The starting design is a 125-residue nanobody directed at a eukaryotic protein annotated as a probable small nuclear ribonucleoprotein G.

Target sequence: MTFGKQADPDLTKLLDKKLAIKLNGNRTVHGILRGFDTFMNIALKDTVEVVSPTEKYEIGMVIIRGNSILLMEPLESMAYVPKTE

Starting nanobody: QVQLQESGGGLVQAGGSLRLSCAASGRTDSIFLVGWFRQAPGKEREFVATIDYLSNETYYTDSVKGRFTISRDNAKNTVYLQMNSLKPDDTAVYYCAAATRLYGNILRKEVYDYWGQGTQVTVSS

Structure prediction before any mutation:
Amino acid sequence: MTFGKQADPDLTKLLDKKLAIKLNGNRTVHGILRGFDTFMNIALKDTVEVVSPTEKYEIGMVIIRGNSILLMEPLESMAYVPKTE
Amino acid sequence: QVQLQESGGGLVQAGGSLRLSCAASGRTDSIFLVGWFRQAPGKEREFVATIDYLSNETYYTDSVKGRFTISRDNAKNTVYLQMNSLKPDDTAVYYCAAATRLYGNILRKEVYDYWGQGTQVTVSS
Repeated sequence: MTFGKQADPDLTKLLDKKLAIKLNGNRTVHGILRGFDTFMNIALKDTVEVVSPTEKYEIGMVIIRGNSILLMEPLESMAYVPKTE
Repeated sequence: QVQLQESGGGLVQAGGSLRLSCAASGRTDSIFLVGWFRQAPGKEREFVATIDYLSNETYYTDSVKGRFTISRDNAKNTVYLQMNSLKPDDTAVYYCAAATRLYGNILRKEVYDYWGQGTQVTVSS
């Protein structure tokens, strides 16, 4: 399940969920959504920058500017819901 | 501090199966990875498989792909390694390892900061 693009205003449903965030510059982070504002800036905890499939760096609590977000999708539903696929 | 305890090792015929368990205790909420390494006599400890706790992605060394499956039971804080189609070359001490910090290549033993004591797997021909 994906949202397909940024700026979808259902971020309240994603609070405390594990997310994958694709950013400008082909950067990917994974983290747990802790907060957001009306400009789609988000706060993540336990954040991991994914440099390649096997190279990863924990970066802690971060704030991500809404205008840097290309794609946002839940991680747990992919691990949890495969029986329709 | 994280403590890891392996179980499930033993003697098995070639072509057989074993399931290893790694029970984690302590500060388990700080874990980013749990994986398995193995060491045959006279060889260096080598990567076998790992699971990423945030993404649930799994990773395997080439020689075990299609035969071994790593999985996780969150309720029991336990990671399993299902080993099928075992070969004599799989004979080794298998170590469970956890990473509570991530910095670098997750296939390298140096990323893992907590280790179990190991469990022997012996595959007879």

Residues are numbered sequentially along each chain, not by an antibody scheme. All structures and binding effects described here come from a prediction model, not from laboratory measurement.

The nanobody's CDR3 runs alongside the target's Thr54 to Glu58, a stretch that passes from a loop into a strand. Binder residues Leu102, Gly104 and Ile106 make backbone-to-backbone hydrogen bonds with target Glu58, Lys56 and Thr54, respectively. From CDR2, Asp52 and Glu57 form salt bridges with target Lys56, while Leu54 rests against target Lys18, His30, Ile32 and Val48. Phe32 of CDR1 lies on target Val48 and Glu58. This design is the first lead.

## Step 1: Gly104 in CDR3

Following the mutation of glycine 104 to methionine, predicted binding is greatly reduced. Gly104 hydrogen-bonds through its backbone to target Lys56, and with methionine the model finds no reliable docking arrangement. Glycine has no side chain and allows unusual backbone angles, so methionine may either crowd the target strand or distort the loop. The starting design remains the current lead.

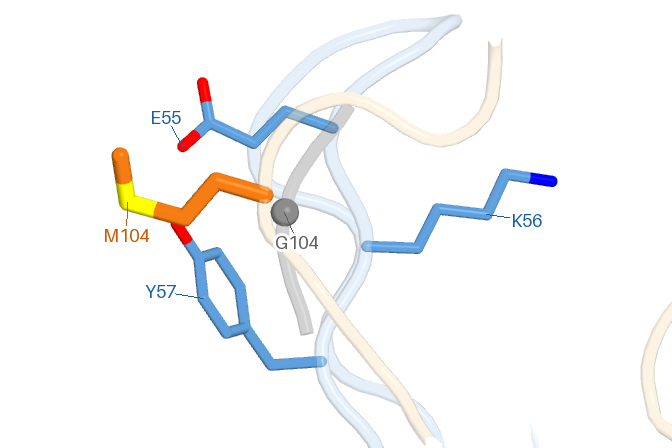
Glycine 104 to methionine, laid onto the earlier pose near target Glu55, Lys56 and Tyr57, with the old residue in gray, the new in orange and the target's residues in blue. Each close-up shows one of several predicted models, with close polar atoms joined by dashes; some don't hold up in repeat predictions, and the text doesn't count them.

## Step 2: Asn56 in CDR2

Per the model, mutating asparagine 56 to tyrosine moves binding neither clearly up nor down relative to the current lead. Asn56 has no consistent contact with the target. The longer tyrosine lies against target Glu76 and hydrogen-bonds to it and to Lys18. These bonds may do little more than replace those the charged groups make with water. The mutation is not kept.

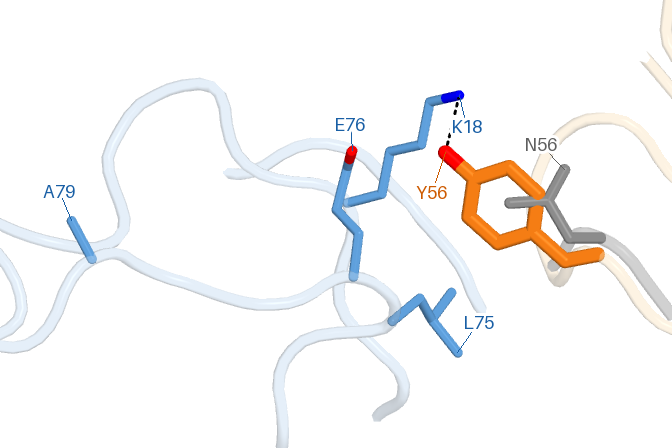
Asparagine 56 to tyrosine, with target Lys18, Leu75, Glu76 and Ala79.

## Step 3: Gly104 in CDR3

With glycine 104 mutated to asparagine, the binder is predicted to fall far short of the current lead, and the mutation is dropped. The glycine's backbone pairing with target Lys56 gives way to a complex the model cannot settle on. Asparagine is shorter and more polar than methionine, yet fares similarly, which suggests that having a side chain here matters more than its chemistry.

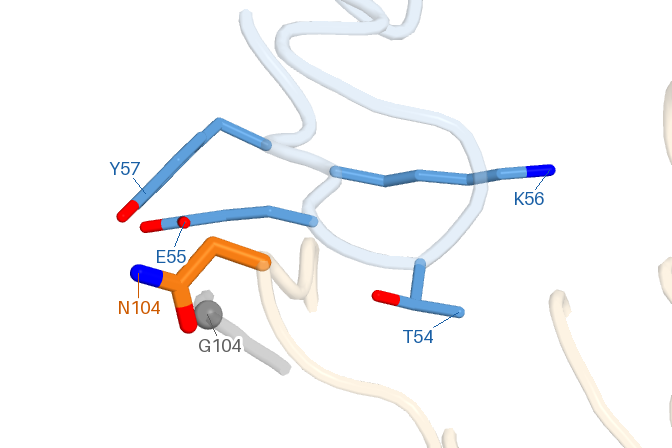
Glycine 104 to asparagine, laid onto the earlier pose beside target Thr54 through Tyr57.

## Step 4: Ile106 in CDR3

Following the mutation of isoleucine 106 to valine, predicted binding is enhanced. Valine preserves the backbone hydrogen bond to target Thr54 and the close contact with Thr54 and Lys56. Elsewhere, binder Leu102 loses touch with target Tyr57. Both side chains are beta-branched and suit an extended backbone. Valine, one carbon smaller, may fit more easily, though the contacts do not explain the gain. This variant becomes the current lead.

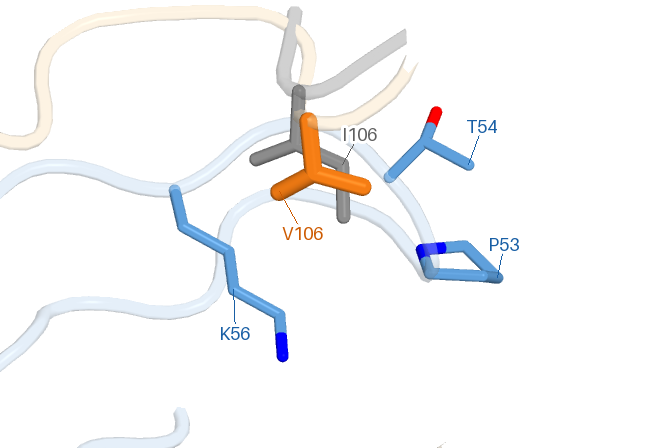
Isoleucine 106 to valine, with target Pro53, Thr54 and Lys56.

## Step 5: Ser55 in CDR2

Mutating serine 55 to valine sends modelled binding sharply downward from the current lead. Ser55 only grazes target His30, Lys56 and Leu75, yet the valine variant cannot be placed with any certainty. A branched, nonpolar side chain may be too bulky for this spot or may strain the CDR2 turn. Serine stays.

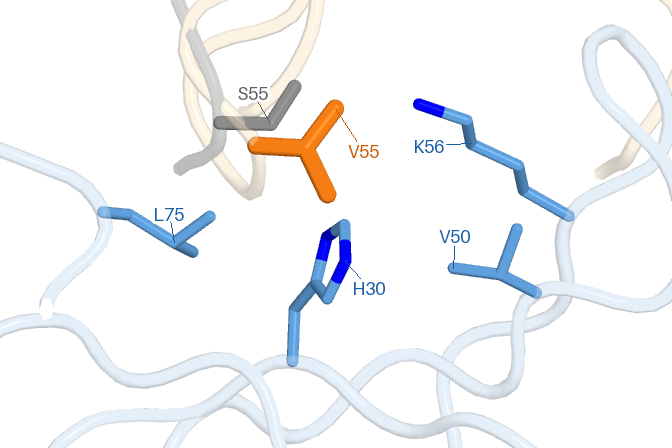
Serine 55 to valine, laid onto the earlier pose among target His30, Val50, Lys56 and Leu75.

## Step 6: Glu57 in CDR2

With glutamate 57 mutated to lysine, the binder is expected to underperform the current lead by a wide margin. Glu57 forms a salt bridge with target Lys56, and the variant has no dependable binding mode. The likely cause is the charge reversal, which removes an attraction and brings positive charges together. The mutation is discarded.

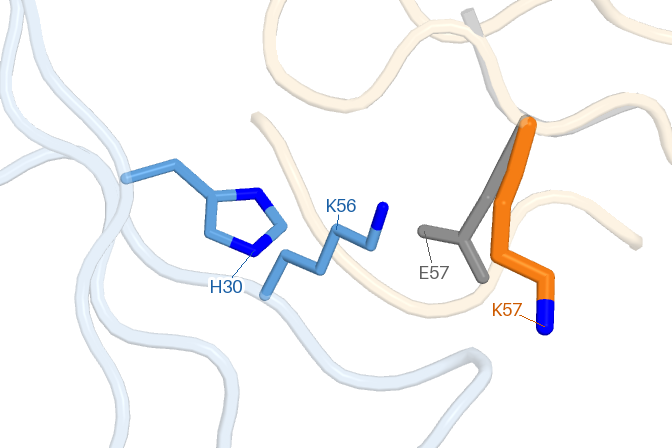
Glutamate 57 to lysine, laid onto the earlier pose near target His30 and Lys56.

## Step 7: Val111 in CDR3

Following the mutation of valine 111 to leucine, computed binding improves. Neither side chain contacts the target consistently, and the differences appear elsewhere. Binder Leu102 regains its contact with target Tyr57 and adds a backbone hydrogen bond to Glu58, while binder Phe32 loses a contact with target Asp46. Leucine may support the CDR3 loop from behind and adjust how it meets the strand. The current lead now carries Val106 and Leu111.

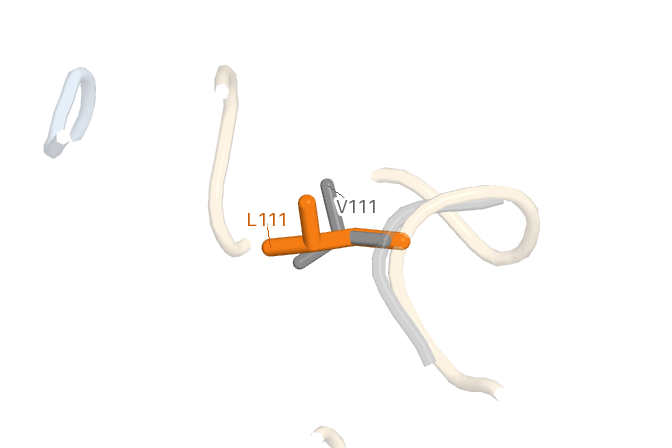
Valine 111 to leucine, with no target residue near enough to be drawn.

## Step 8: Leu107 in CDR3

Per the model, mutating leucine 107 to phenylalanine moves binding far below that of the current lead. Leu107 sits against target Thr54, whereas the phenylalanine variant yields no trustworthy complex. Both residues are hydrophobic, so shape is the more plausible issue: a rigid ring may not fit where leucine does. Leucine is retained.

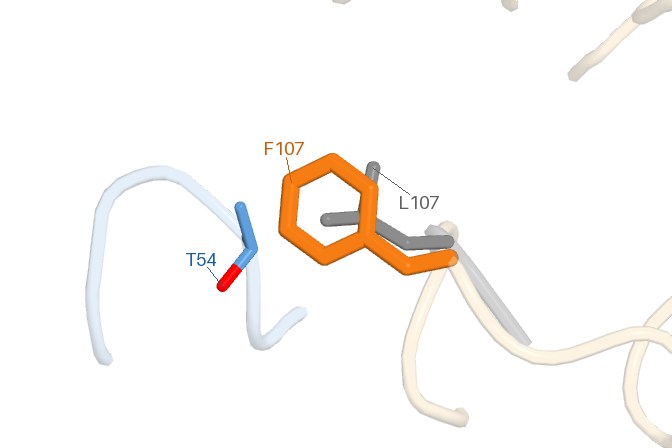
Leucine 107 to phenylalanine, laid onto the earlier pose next to target Thr54.

## Step 9: Leu102 and Gly104 in CDR3

With leucine 102 mutated to lysine and glycine 104 to methionine, the binder is predicted to bind much less well than the current lead. Leu102 nestles against target Val48 and Lys56 through Glu58, and its backbone pairs with Glu58 as that of Gly104 does with Lys56. The variant has no well-defined placement. Lysine would put a charge into a partly nonpolar contact, but Met104 alone was enough for such a result in step 1, so lysine cannot be judged separately. Neither mutation is kept.

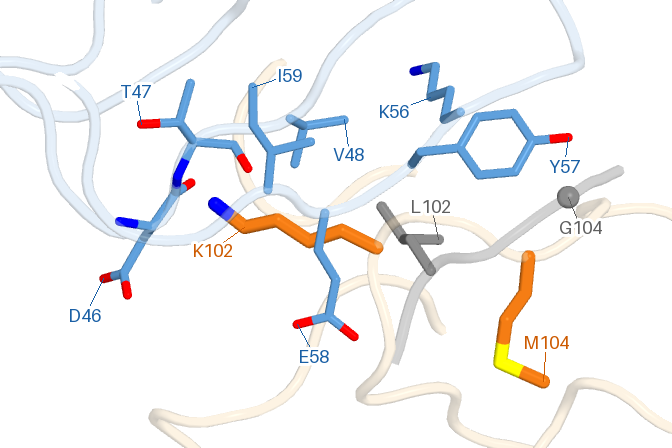
Leucine 102 to lysine and glycine 104 to methionine, laid onto the earlier pose beside target Asp46 through Val48 and Lys56 through Ile59.

## Step 10: Gly104 in CDR3

Following the mutation of glycine 104 to leucine, predicted binding drops steeply, and the lead is unchanged. Where glycine pairs with the backbone of target Lys56, leucine leaves the model unsure how the proteins meet. Flexible, polar and branched replacements have now behaved alike, consistent with a need for glycine's small size or backbone freedom.

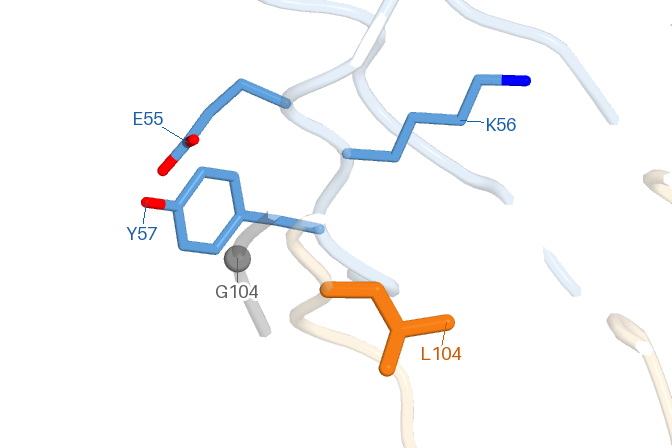
Glycine 104 to leucine, laid onto the earlier pose near target Glu55, Lys56 and Tyr57.

## Step 11: Phe32 in CDR1 and Glu57 in CDR2

Mutating phenylalanine 32 to isoleucine together with glutamate 57 to glutamine moves modelled binding far downward relative to the current lead. Phe32 covers target Val48 and Glu58, and Glu57 pairs with target Lys56. The variant's docking is too uncertain to assign new contacts. Isoleucine gives up a flat ring and glutamine gives up a charge, so either or both could be responsible. The pair is dropped.

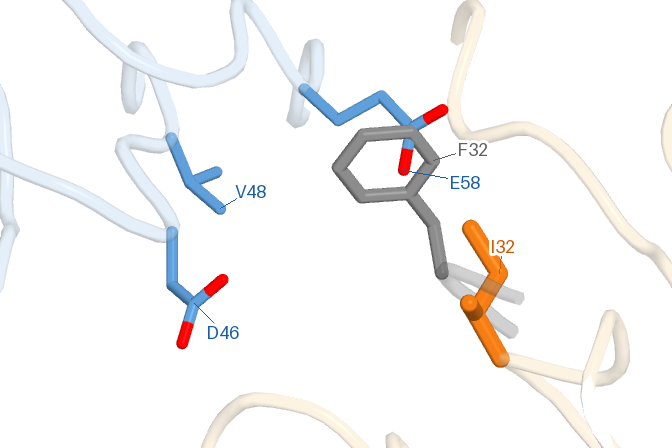
Phenylalanine 32 to isoleucine, with target Asp46, Val48 and Glu58.

## Step 12: Leu54 in CDR2 and Gly104 in CDR3

With leucine 54 mutated to asparagine and glycine 104 to arginine, the binder is expected to trail the current lead badly. Leu54 lies against target Lys18, His30 and Val48, Gly104 bonds to the backbone of target Lys56, and no convincing complex emerges once both are replaced. Earlier results at position 104 make arginine a suspect, but the loss of leucine's nonpolar surface could also contribute. Neither is carried forward.

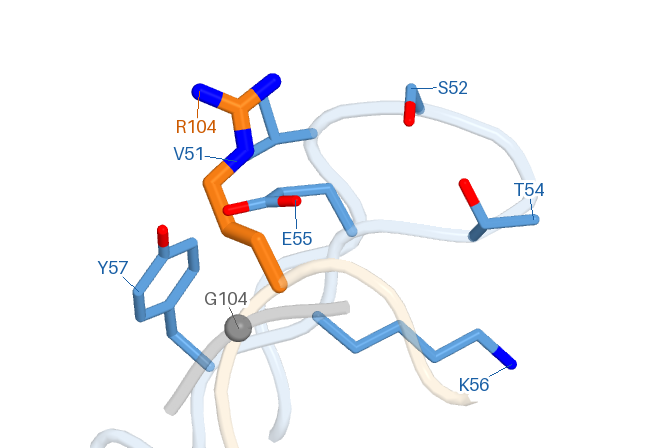
Glycine 104 to arginine, laid onto the earlier pose near target Val51, Ser52 and Thr54 through Tyr57.

## Step 13: Phe32 in CDR1 and Tyr59 in CDR2

Following the mutations of phenylalanine 32 to tryptophan and tyrosine 59 to phenylalanine, predicted binding is enhanced. Trp32 keeps the contacts with target Val48 and Glu58, reaches Asp46, and hydrogen-bonds to Glu58, which its ring NH allows and phenylalanine cannot do. Phe59 gives up tyrosine's hydrogen bonds to target Lys56 and the Pro53 backbone, and instead rests on Pro53 as well as Thr54. Binder Leu102 again loses its contact with target Tyr57.

Closer ring contact at either site could account for the gain, and neither mutation is tested alone. Both join the current lead.

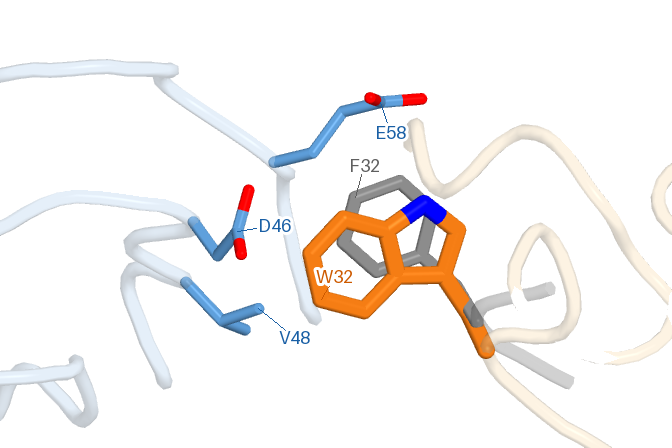
Phenylalanine 32 to tryptophan, with target Asp46, Val48 and Glu58.

## Step 14: Tyr103 in CDR3

Per the model, mutating tyrosine 103 to phenylalanine takes binding well below the current lead. Tyr103 makes only glancing contact with target Lys56 and Tyr57 at this stage, yet without its hydroxyl the model cannot dock the binder reliably. The target contacts do not explain this, although the hydroxyl may help hold the loop in shape. Tyrosine stays.

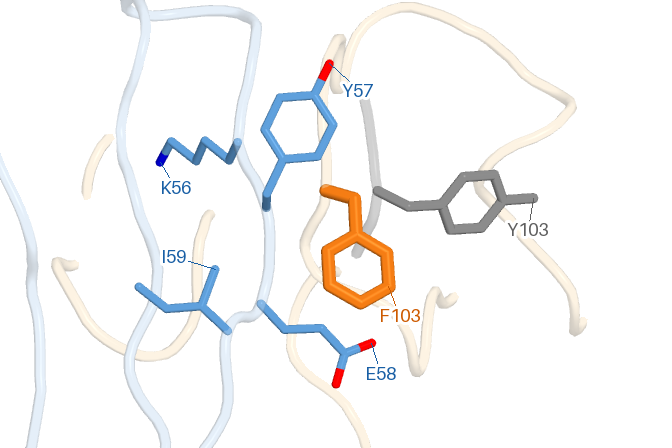
Tyrosine 103 to phenylalanine, laid onto the earlier pose beside target Lys56 through Ile59.

## Step 15: Asn105 in CDR3

With asparagine 105 mutated to aspartate, the binder is predicted to be much weaker than the current lead. Asn105 just brushes target Thr54 and Glu55, and the aspartate variant has no clear bound arrangement. The residues are nearly identical in size, which points to the new negative charge, perhaps repelled by Glu55. The mutation is not kept.

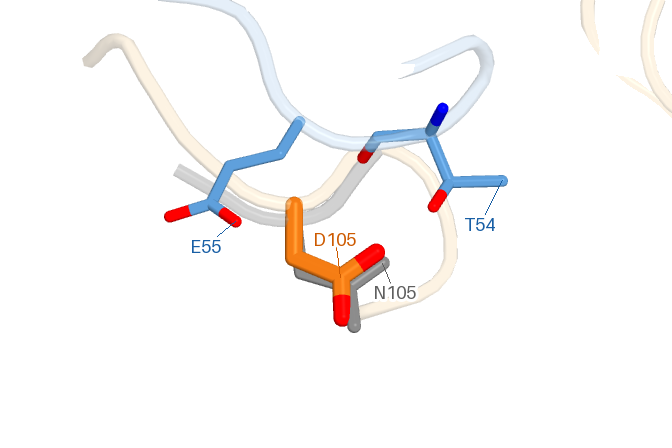
Asparagine 105 to aspartate, laid onto the earlier pose near target Thr54 and Glu55.

## Step 16: Leu102 in CDR3

Following the mutation of leucine 102 to tyrosine, computed binding is greatly reduced. Leu102 fits against target Val48, Lys56 and Glu58 and hydrogen-bonds to Glu58 through its backbone. With tyrosine, the binder's position becomes uncertain. The larger ring may push the backbones out of hydrogen-bonding range. The current lead stands.

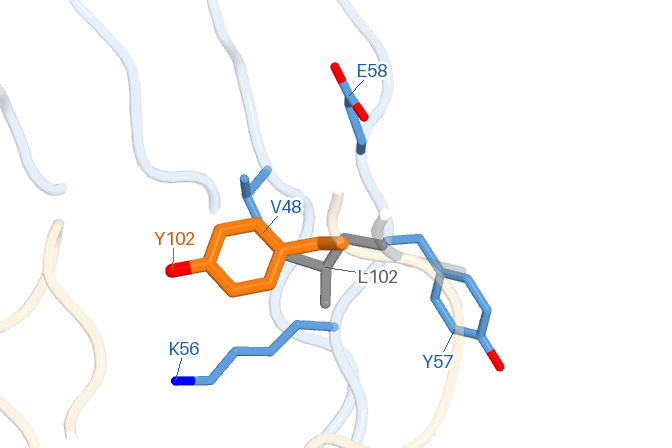
Leucine 102 to tyrosine, with target Val48, Lys56, Tyr57 and Glu58.

## The final design and what the target wants

The best design is the one from step 13, combining isoleucine 106 to valine, valine 111 to leucine, phenylalanine 32 to tryptophan and tyrosine 59 to phenylalanine. It is predicted to bind far better than the starting design. The model is confident in its interface, which also includes a salt bridge between binder Arg101 and target Glu58.

Final sequence: QVQLQESGGGLVQAGGSLRLSCAASGRTDSIWLVGWFRQAPGKEREFVATIDYLSNETFYTDSVKGRFTISRDNAKNTVYLQMNSLKPDDTAVYYCAAATRLYGNVLRKELYDYWGQGTQVTVSS

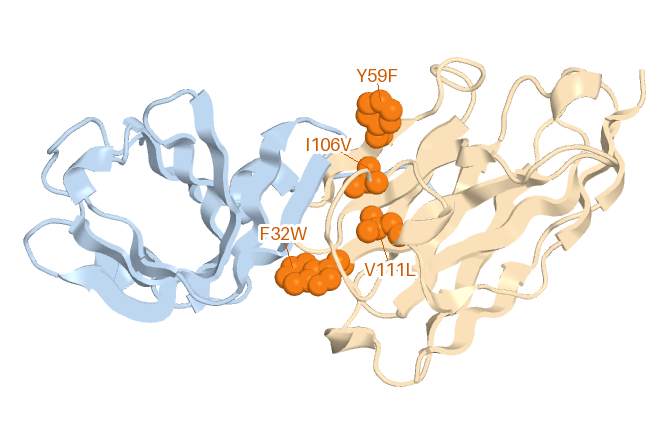
The whole final complex, with the target in pale blue, the binder in pale orange and the side chains that differ from the start as orange spheres.

The predictions favor a CDR3 that pairs its backbone with target Thr54, Lys56 and Glu58. On the binder, that means leucine at 102, glycine at 104 and a compact valine at 106, with leucine at 107 against target Thr54 and leucine at 111 away from the interface. Around this pairing, they favor acidic residues at 52 and 57 facing target Lys56. Tryptophan at 32, over target Asp46, Val48 and Glu58, and phenylalanine at 59, against target Pro53 and Thr54, are supported as a pair. Leu54 provides nonpolar contact with target His30 and Val48, though its contribution is not isolated.

The predictions argue against replacing Gly104, putting aromatic rings at 102 or 107, and placing a positive charge at 57 or a negative one at 105. They also favor keeping Ser55 and Tyr103, light as their contacts are. Added hydrogen bonds at the edge of the site, as from tyrosine at 56, bring no clear predicted benefit.